Nanobody Contacts on an Archaeal AsnC/Lrp Ligand-Binding Domain

The target is the ligand-binding domain of an archaeal transcription regulator of the AsnC/Lrp family, and the binder is a nanobody, a single antibody domain that reaches its target mainly through three loops, CDR1, CDR2 and CDR3. All structures and outcomes here are computed, not measured, and none of the predicted effects on binding has been tested in the laboratory. Residues are numbered sequentially along each chain.

Target: MRRGLDVFVGVVSDEKAPTAEVAARIMQVKGVERVYELTGNFDIMVQASSDSASALNGVIENIRACEGVVSSTTYLVLEAHENR

Starting nanobody: QVQLQESGGGLVQAGSSLRLACAATGSIERFAFMGWYRQAPGKQRGMVAIIFLLGRIEYADSVKGRFTISRDNAKNTVYLQMNSLKPEDTATYYCHAWPAILETRPGDPLDYWGQGTQVTVSS

Backbone model:
């Protein structure tokens, strides 16, 4: 089990920006592992991690600073349950 | 809005103990994690101890075995018991809290910090 922190970040993007371009910018952020374009209330879901709680803020700040990000909602993973 | 208030700092001799407390007040009653950071003059602020919502604890290597973090959820208070204090533990100690769910716009704060409490350990 990893000692780091995992987060999911839901992003609402600017309607005037192509969602794929916003997603591509987010992919460049250190700590981002996967980016999904979604149907529904979020335009983008980001899967990210950091080595420590102190580094986590940096990852999230860099995601929300990307051009085209209007707002974000962050969910810290408390526990993961996996199939074999 | 959340406010963090530290207490318990002071001047002590090497080998002594201190107990820091951080009380959280305001509208947020659950934190994904809370903890303690410290900063000595001319140094960067560094992690000391963190307690997560479900009870996982992390310590800086330099304090393992000497410091113990704990939480009293009824009081929204986190404690740092500091035993066997050394001069190198001298620093301003800051309380830190990260909300359990954080909805933000660019420019909104992600986390909360206290004003700091001074711990000075003389040889």
């Amino acid at each position: 089990m990893r000692r780091g922190l995992d987060v999911f970040v839901g992003v609402v993007s600017d309607e005037k920006a192509p969602t794929a371009e916003v997603a591509a910018r987010i992919m460049q952020v250190k700590g981002v592992e996967r980016v999904y374009e979604l149907t529904g209330n979020f335009d983008i879901m980001v899967q990210a991690s950091s080595d420590s709680a102190s580094a986590l803020n940096g990852v999230i700040e860099n995601i929300r600073a990307c051009e085209g990000v209007v707002s974000s909602t962050t969910y810290l993973v408390l526990e993961a349950h996996e199939n074999r | 809005q959340v406010q963090l208030q530290e207490s318990g700092g002071g001047l002590v001799q090497a080998g002594s103990s201190l107990r820091l407390a951080c009380a959280a007040t305001g509208s947020i009653e659950r934190f994904a994690f809370m903890g303690w950071y410290r900063q000595a003059p001319g140094k960067q602020r560094g992690m000391v101890a963190i307690i997560f919502l479900l009870g996982r604890i992390e310590y800086a290597d330099s304090v393992k075995g000497r410091f113990t973090i704990s939480r009293d959820n009824a009081k929204n208070t986190v404690y740092l018991q500091m035993n066997s204090l050394k001069p190198e533990d001298t620093a301003t100690y800051y309380c830190h809290a990260w909300p359990a769910i954080l909805e933000t716009r660019p420019g909104d704060p992600l986390d909360y910090w206290g004003q700091g409490t001074q711990v000075t350990v003389s040889s």

In the starting model, CDR3 does most of the work. Its W98 packs on target residues L56, I60 and T74 and hydrogen-bonds to N57, while L110 lies against N57, I60, E61 and R64 on the same helix. The middle of the loop, from L102 to T104, runs beside the target strand that holds S71 to T74. CDR1 adds A32 on L76 and F33 on A53. CDR2 adds F52 on L5, with L53 and L54 on L78. The site is therefore mixed: greasy patches beside hydroxyl-bearing strand residues and several charges, among them R2, R3 and R64.

Each variant below is compared with the running best, which changes only when a variant is carried forward.

1. The first variant is L102Q, in the middle of CDR3. L102 pairs backbone to backbone with target T74. The substitution is predicted to be helpful, and Q102 is carried forward. Q102 lies lightly against S72, T73 and T74, but the backbone pairing is no longer seen, and T104 loses a hydrogen bond to S72. F33 gains packing on L56. The contacts explain the gain poorly; a polar side chain may simply suit this polar strand better than leucine.

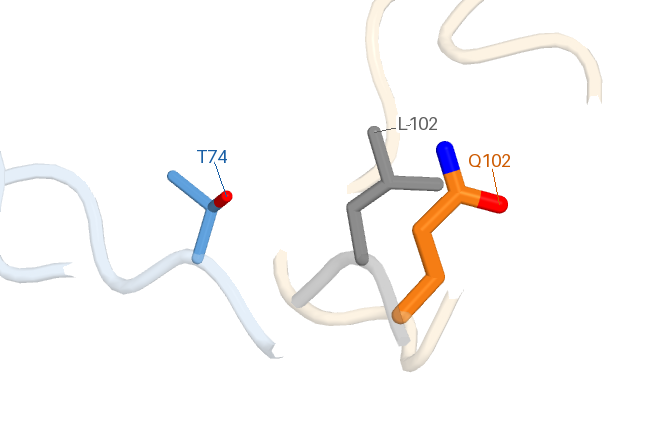
L102Q beside target residue T74, with the old side chain in gray, the new one in orange and the target in blue. Dashes in these pictures mark polar contacts in a single prediction; the description keeps to bonds found in a majority of the models.

2. The next variant joins three substitutions, L54R/A100N/D111Y. L54, in CDR2, packs on target L78; A100, in CDR3, lies lightly against T74; D111, near the end of CDR3, hydrogen-bonds to N57. Predicted affinity falls sharply, so the running best stays. The model places none of the three new side chains with confidence. Losing the bond to N57 may contribute, but the combination cannot show which substitution does the damage.

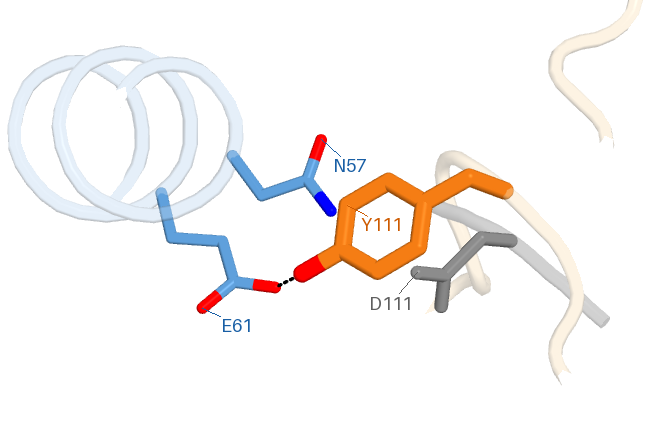
D111Y, with target residues N57 and E61.

3. W98N/P106D/L110W changes three CDR3 positions. W98 packs on target L56, I60 and T74 and hydrogen-bonds to N57; P106 packs on R64; L110 covers N57, I60, E61 and R64. The combination is predicted to be very harmful and is set aside. Again, the new side chains have no reliable placement. Asparagine is much smaller than tryptophan and polar, so it probably covers the greasy helix residues poorly, though the other two changes may matter as well.

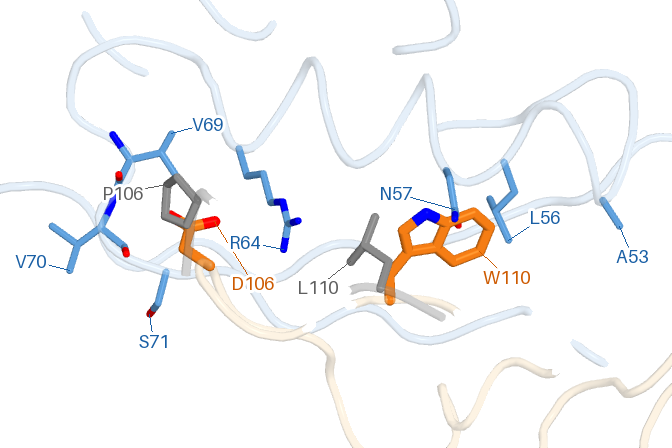
L110W and P106D, the variant laid onto the earlier design's pose, with target residues A53, L56, N57, R64, V69, V70 and S71.

4. T104Q is a single substitution in CDR3. T104 hydrogen-bonds to target R64 through its side chain and pairs with S72 through its backbone. With glutamine here, predicted affinity falls, and T104 is kept. Q104 makes only slight contact with R64, both hydrogen bonds are gone, and L110 no longer packs on R64. The longer side chain probably fits less well in the space that threonine fills.

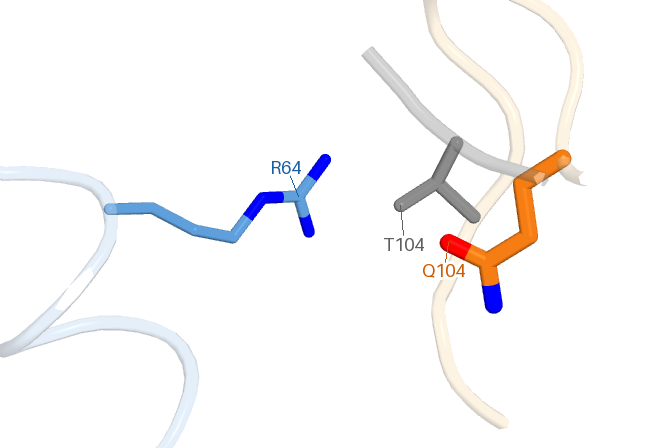
T104Q, the old binder laid onto the new pose, with target residue R64.

5. E103T/R105Y/D111T again touches three CDR3 positions. E103 hydrogen-bonds to and packs on target S71, R105 uses its backbone to hydrogen-bond to R64, and D111 hydrogen-bonds to N57. This variant is predicted to be very harmful, and the running best is unchanged. None of the new residues settles into a dependable position. Threonine is shorter than glutamate and lacks its charge, which may cost the contact with S71, but the three effects cannot be separated.

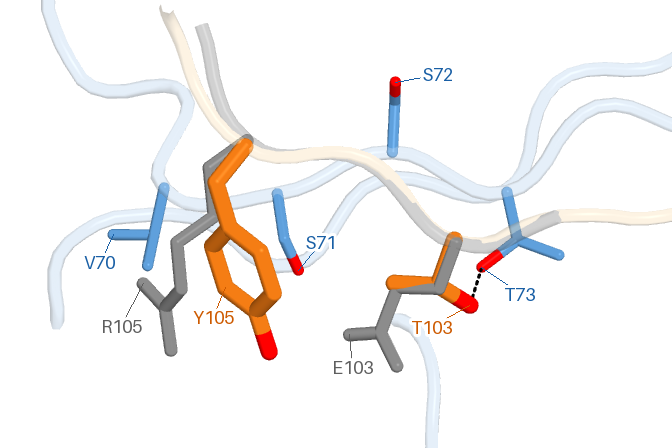
E103T and R105Y, with target residues V70, S71, S72 and T73.

6. Q102T returns to the middle of CDR3, where Q102 rests lightly against target S72, T73 and T74. Predicted affinity falls, and Q102 stays. T102 has no well-defined position in the model. Threonine is polar too, so polarity alone does not account for the preference for glutamine; the shorter side chain may reach the strand less well.

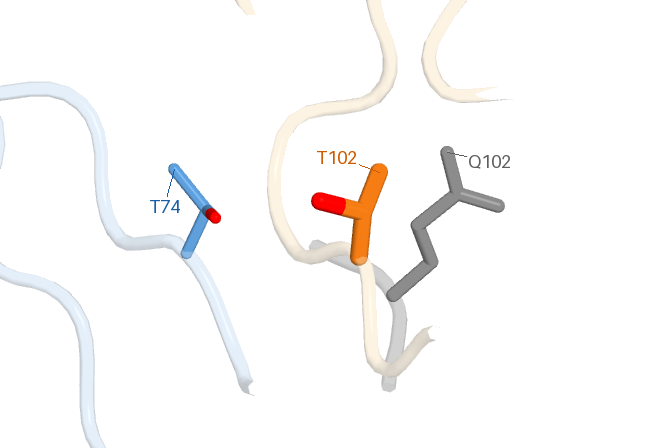
Q102T beside target residue T74.

7. I101A/P106R/L110I spans much of CDR3. I101 packs on target Y75, P106 packs on R64, and L110 packs on N57, I60, E61 and R64. The combination is predicted to be very helpful, and all three substitutions are carried forward. A101 still packs on Y75 and now pairs backbone to backbone with T74. The side chain of R106 hydrogen-bonds to the backbone of R64 and A65 and packs on A65. I110 keeps all four of leucine's contacts, while F33 loses L56. The new hydrogen bonds probably help, but the credit is shared.

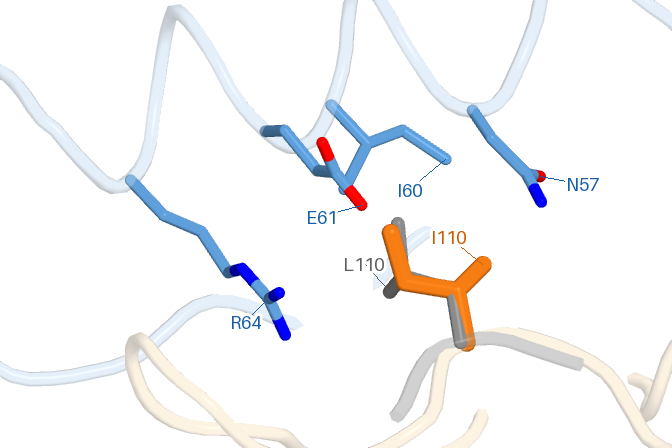
L110I, with target residues N57, I60, E61 and R64.

8. E103S/T104S shortens one CDR3 side chain and trims its neighbor. E103 hydrogen-bonds to and packs on target S71; T104 hydrogen-bonds to R64 and pairs with S72 through its backbone. Predicted affinity falls sharply, so neither serine is kept. S104 retains both of threonine's bonds, but S103 only grazes S71, S72 and T73. Elsewhere, A101 loses its pairing with T74, R106 loses its packing on A65, and R56 in CDR2 crowds the like-charged R3. The short S103 is the likelier culprit, though the pair was not separated.

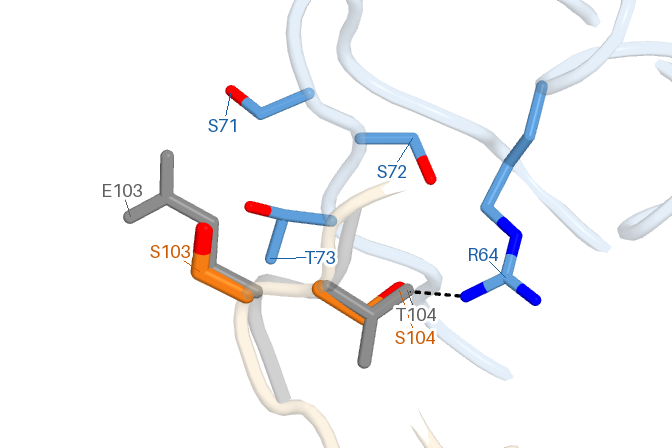
T104S and E103S, with target residues R64, S71, S72 and T73.

9. L54N/I57T moves to CDR2. L54 packs on target L78, whereas I57 has no steady contact with the target. The pair is predicted to be helpful, and both substitutions join the running best. N54 still packs on L78, and T57, like I57, makes no lasting contact. The contacts hardly change, so they do not explain the gain or say which substitution brings it.

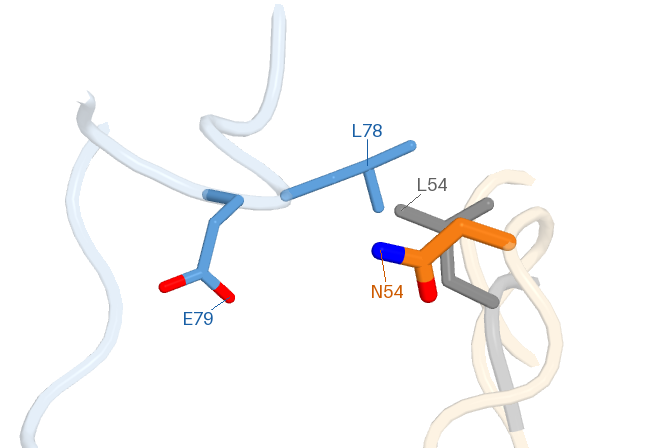
L54N, with target residues L78 and E79.

10. I110L swaps one greasy CDR3 side chain for another of the same size. I110 packs on target N57, I60, E61 and R64. The substitution is predicted to be harmless, with affinity about level, and the running best keeps isoleucine. L110 packs on the same four residues. The two side chains appear interchangeable here, which suggests that L110I added little to the large gain seen when it came with I101A and P106R.

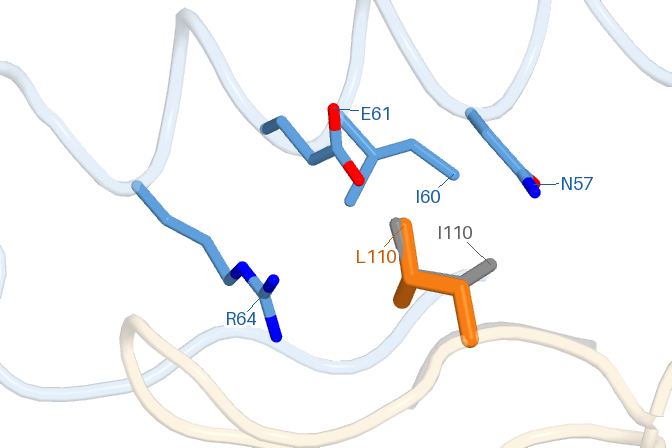
I110L, with target residues N57, I60, E61 and R64.

11. E58W/I110H pairs a CDR2 position with a CDR3 one. E58 has no steady target contact at this stage, while I110 packs on target N57, I60, E61 and R64. The variant is predicted to be very harmful and goes no further. W58 does pack on R3 and L5, and H110 hydrogen-bonds to E61, but H110 loses R64 and A101 loses its backbone pairing with T74. Histidine is more polar than isoleucine and may suit the greasy part of this surface less well, though E58W could share the blame.

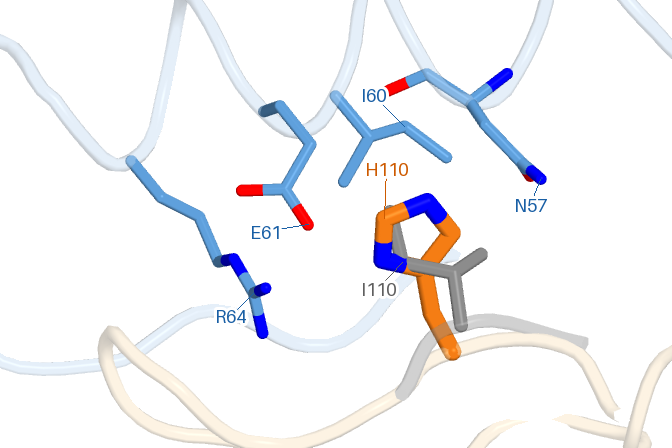
I110H, with target residues N57, I60, E61 and R64.

12. T104K tests a long, positive side chain in CDR3. T104 hydrogen-bonds to target R64 and pairs with S72 through its backbone. Predicted affinity falls, and threonine remains. K104 keeps the backbone pairing but loses the bond to R64, and A101 again loses its pairing with T74. Lysine and R64 are both positive, so repulsion is a likely part of the cost.

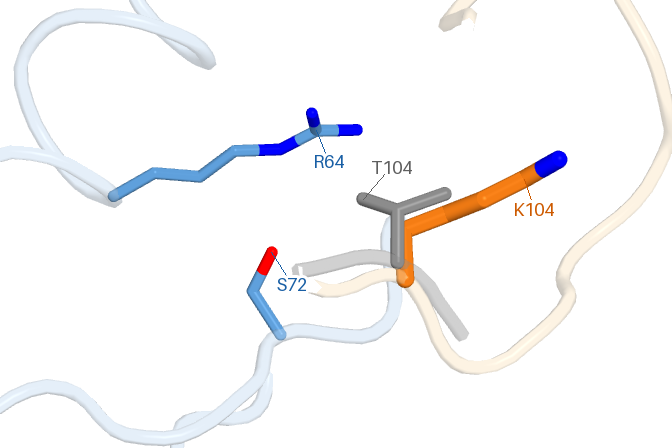
T104K, with target residues R64 and S72.

13. R56L changes a CDR2 residue that sits close to target R3, positive charge facing positive charge. The result is a predicted affinity that barely moves, and R56 is retained. L56 touches R3 only lightly, while R106 gains a hydrogen bond to the backbone of A65. Leucine removes the like-charge contact but offers the charged R3 no strong partner, which may be why little changes.

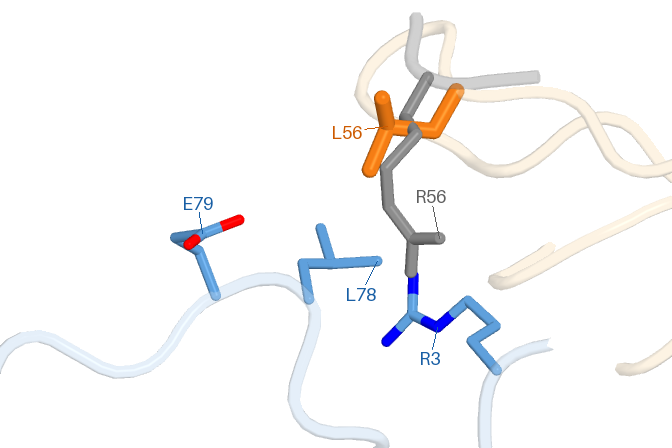
R56L, with target residues R3, L78 and E79.

14. R56D reverses the charge at the same CDR2 position, where R56 lies near the like-charged target residue R3. Predicted affinity rises, and D56 is carried forward. D56 forms a salt bridge with R3, although it also sits near the negative E79. Around it, F52 now packs on R3, and E58 packs on R3 and hydrogen-bonds to its backbone through its side chain. Opposite charges probably account for much of the gain.

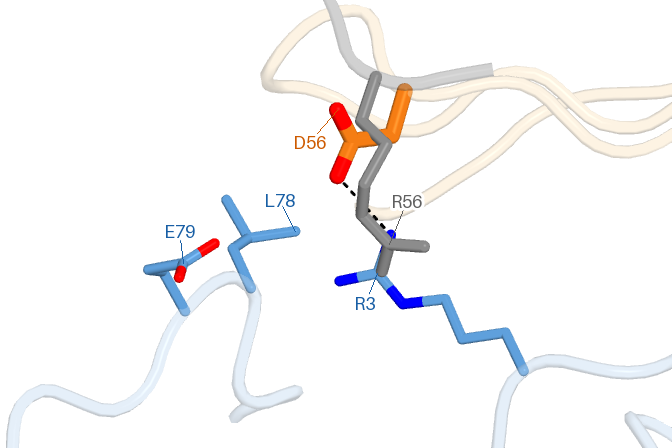
R56D, with target residues R3, L78 and E79.

15. D111A isolates a position near the end of CDR3, where D111 hydrogen-bonds to target N57. On its own, the substitution is predicted to be very harmful, so D111 stays. A111 only brushes N57, and W98 loses its hydrogen bond to the same residue. K64, in the framework, also moves away from the like-charged R2. Alanine cannot replace the side-chain hydrogen bond, the most likely reason for the loss. The two earlier combinations that changed D111 may have suffered in the same way.

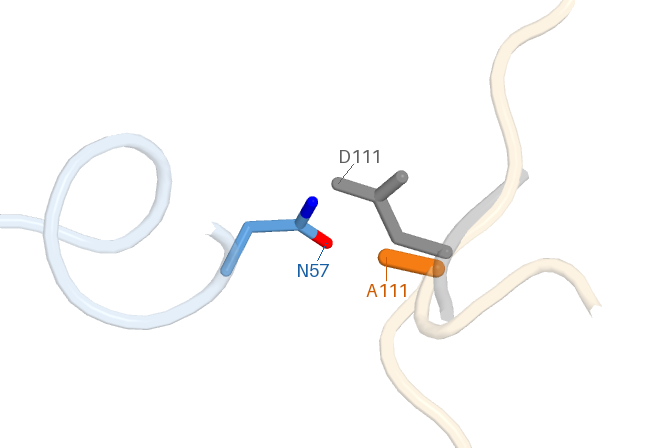
D111A beside target residue N57.

16. F52Y/N54K/T104I combines two CDR2 changes with one in CDR3. F52 packs on target R3, L5, L76 and L78; N54 packs on L78; T104 hydrogen-bonds to R64 and pairs with S72 through its backbone. The variant is predicted to be harmful, and the running best stands. Y52 keeps only R3 and L5, K54 still packs on L78, and I104 packs on R64 and keeps the backbone pairing. F33 gains L56 and E58 gains R2, without making up the difference. Isoleucine's side chain cannot hydrogen-bond to R64, one plausible cost among three changes.

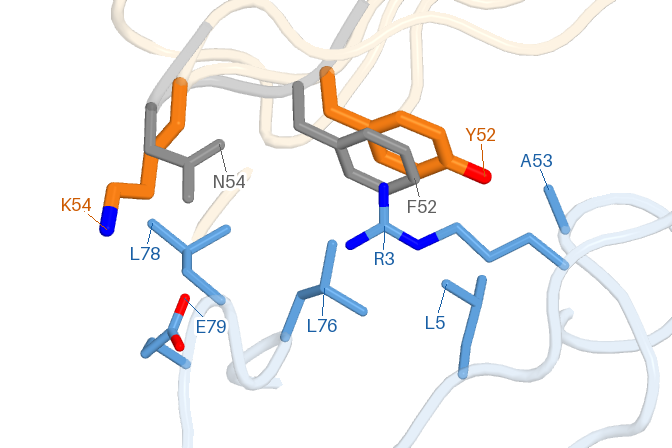
F52Y and N54K, with target residues R3, L5, A53, L76, L78 and E79.

17. T104E places a negative side chain opposite target R64. T104 hydrogen-bonds to R64, and its backbone pairs with S72. Even so, predicted affinity falls, and threonine is kept once more. E104 forms a salt bridge with R64, packs on it and keeps the backbone pairing, so the contacts do not explain the loss. Matching the charge is evidently not enough here; the larger side chain may fit less comfortably.

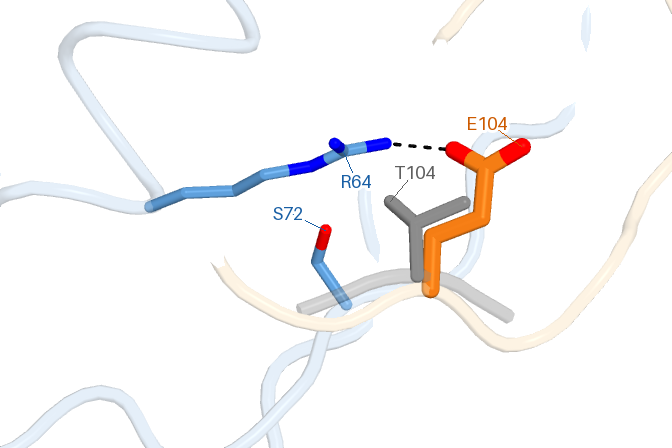
T104E, with target residues R64 and S72.

18. L53R changes a CDR2 residue that packs on target L78. It is predicted to be harmful, and L53 remains. R53 makes only slight contact with L78. E58 gains packing on R2, and K64 moves away from that like-charged residue, but neither shift rescues the variant. A charged side chain is probably a poor partner for leucine.

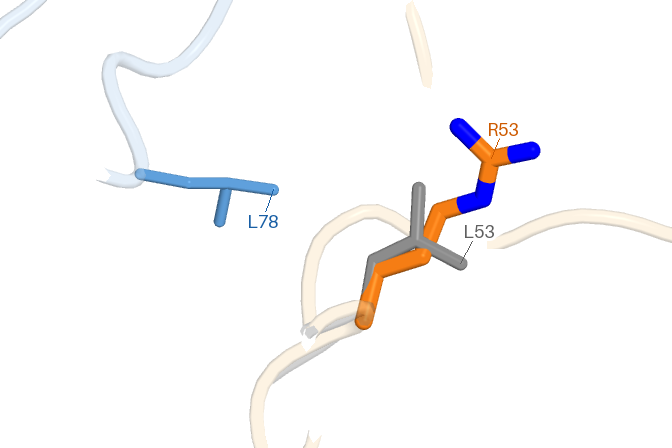
L53R beside target residue L78.

19. F33I replaces an aromatic residue in CDR1. F33 packs on target A53 and L76. With isoleucine, predicted affinity falls, and F33 stays in the running best. I33 still packs on L76 but no longer reaches A53, and K64 again leaves R2. The smaller side chain probably covers less of the greasy surface.

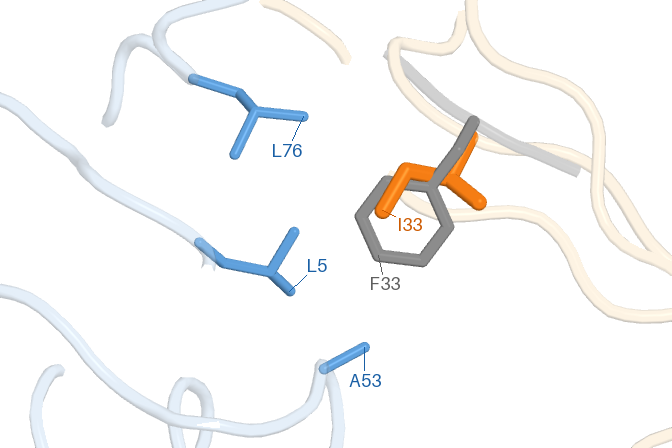
F33I, with target residues L5, A53 and L76.

The overall best is therefore the design that became the running best with R56D. It differs from the start by L54N, R56D, I57T, I101A, L102Q, P106R and L110I, and its predicted affinity is far higher.

Final nanobody: QVQLQESGGGLVQAGSSLRLACAATGSIERFAFMGWYRQAPGKQRGMVAIIFLNGDTEYADSVKGRFTISRDNAKNTVYLQMNSLKPEDTATYYCHAWPAAQETRRGDPIDYWGQGTQVTVSS

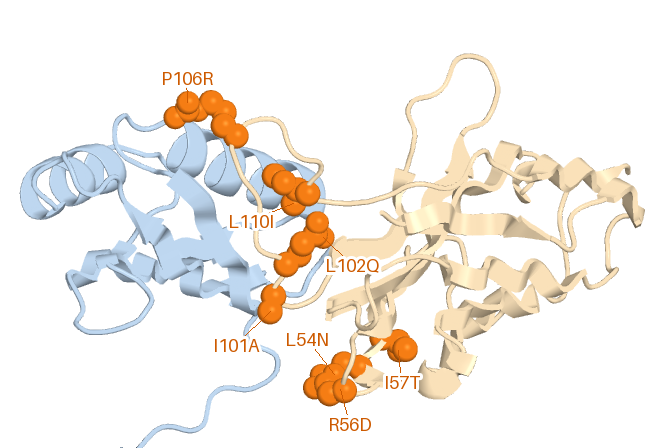
The whole final complex, with the target in pale blue, the binder in pale orange and the side chains that differ from the start as orange spheres.

What does this target want from a binder? The predictions favor a CDR3 that joins greasy packing to well-placed hydrogen bonds. D111, bonded to N57, has the clearest single-substitution support. W98 seems to need a broad aromatic, though it was changed only in company. Position 110 wants a greasy side chain, and leucine and isoleucine serve equally well. T104 is best left alone: glutamine, lysine and glutamate each cost predicted affinity, even when glutamate forms a salt bridge. E103 probably matters for its bond to S71, but it was never changed alone. Glutamine is the best choice tried at 102, while alanine at 101 and arginine at 106 are favored as part of a combination.

CDR1 and CDR2 should cover the greasy residues A53, L5, L76 and L78, with an aromatic at 33, leucine at 53 and probably phenylalanine at 52. Asparagine is favored at 54, though only together with I57T. Near R3, the predictions favor a negative side chain at 56, supported by E58.

What to avoid follows from the same surface: positive charge facing R3 or R64, a charged side chain in place of L53, and the loss of the bond to N57. A new contact is not a gain in itself; it has to fit without disturbing those already in place.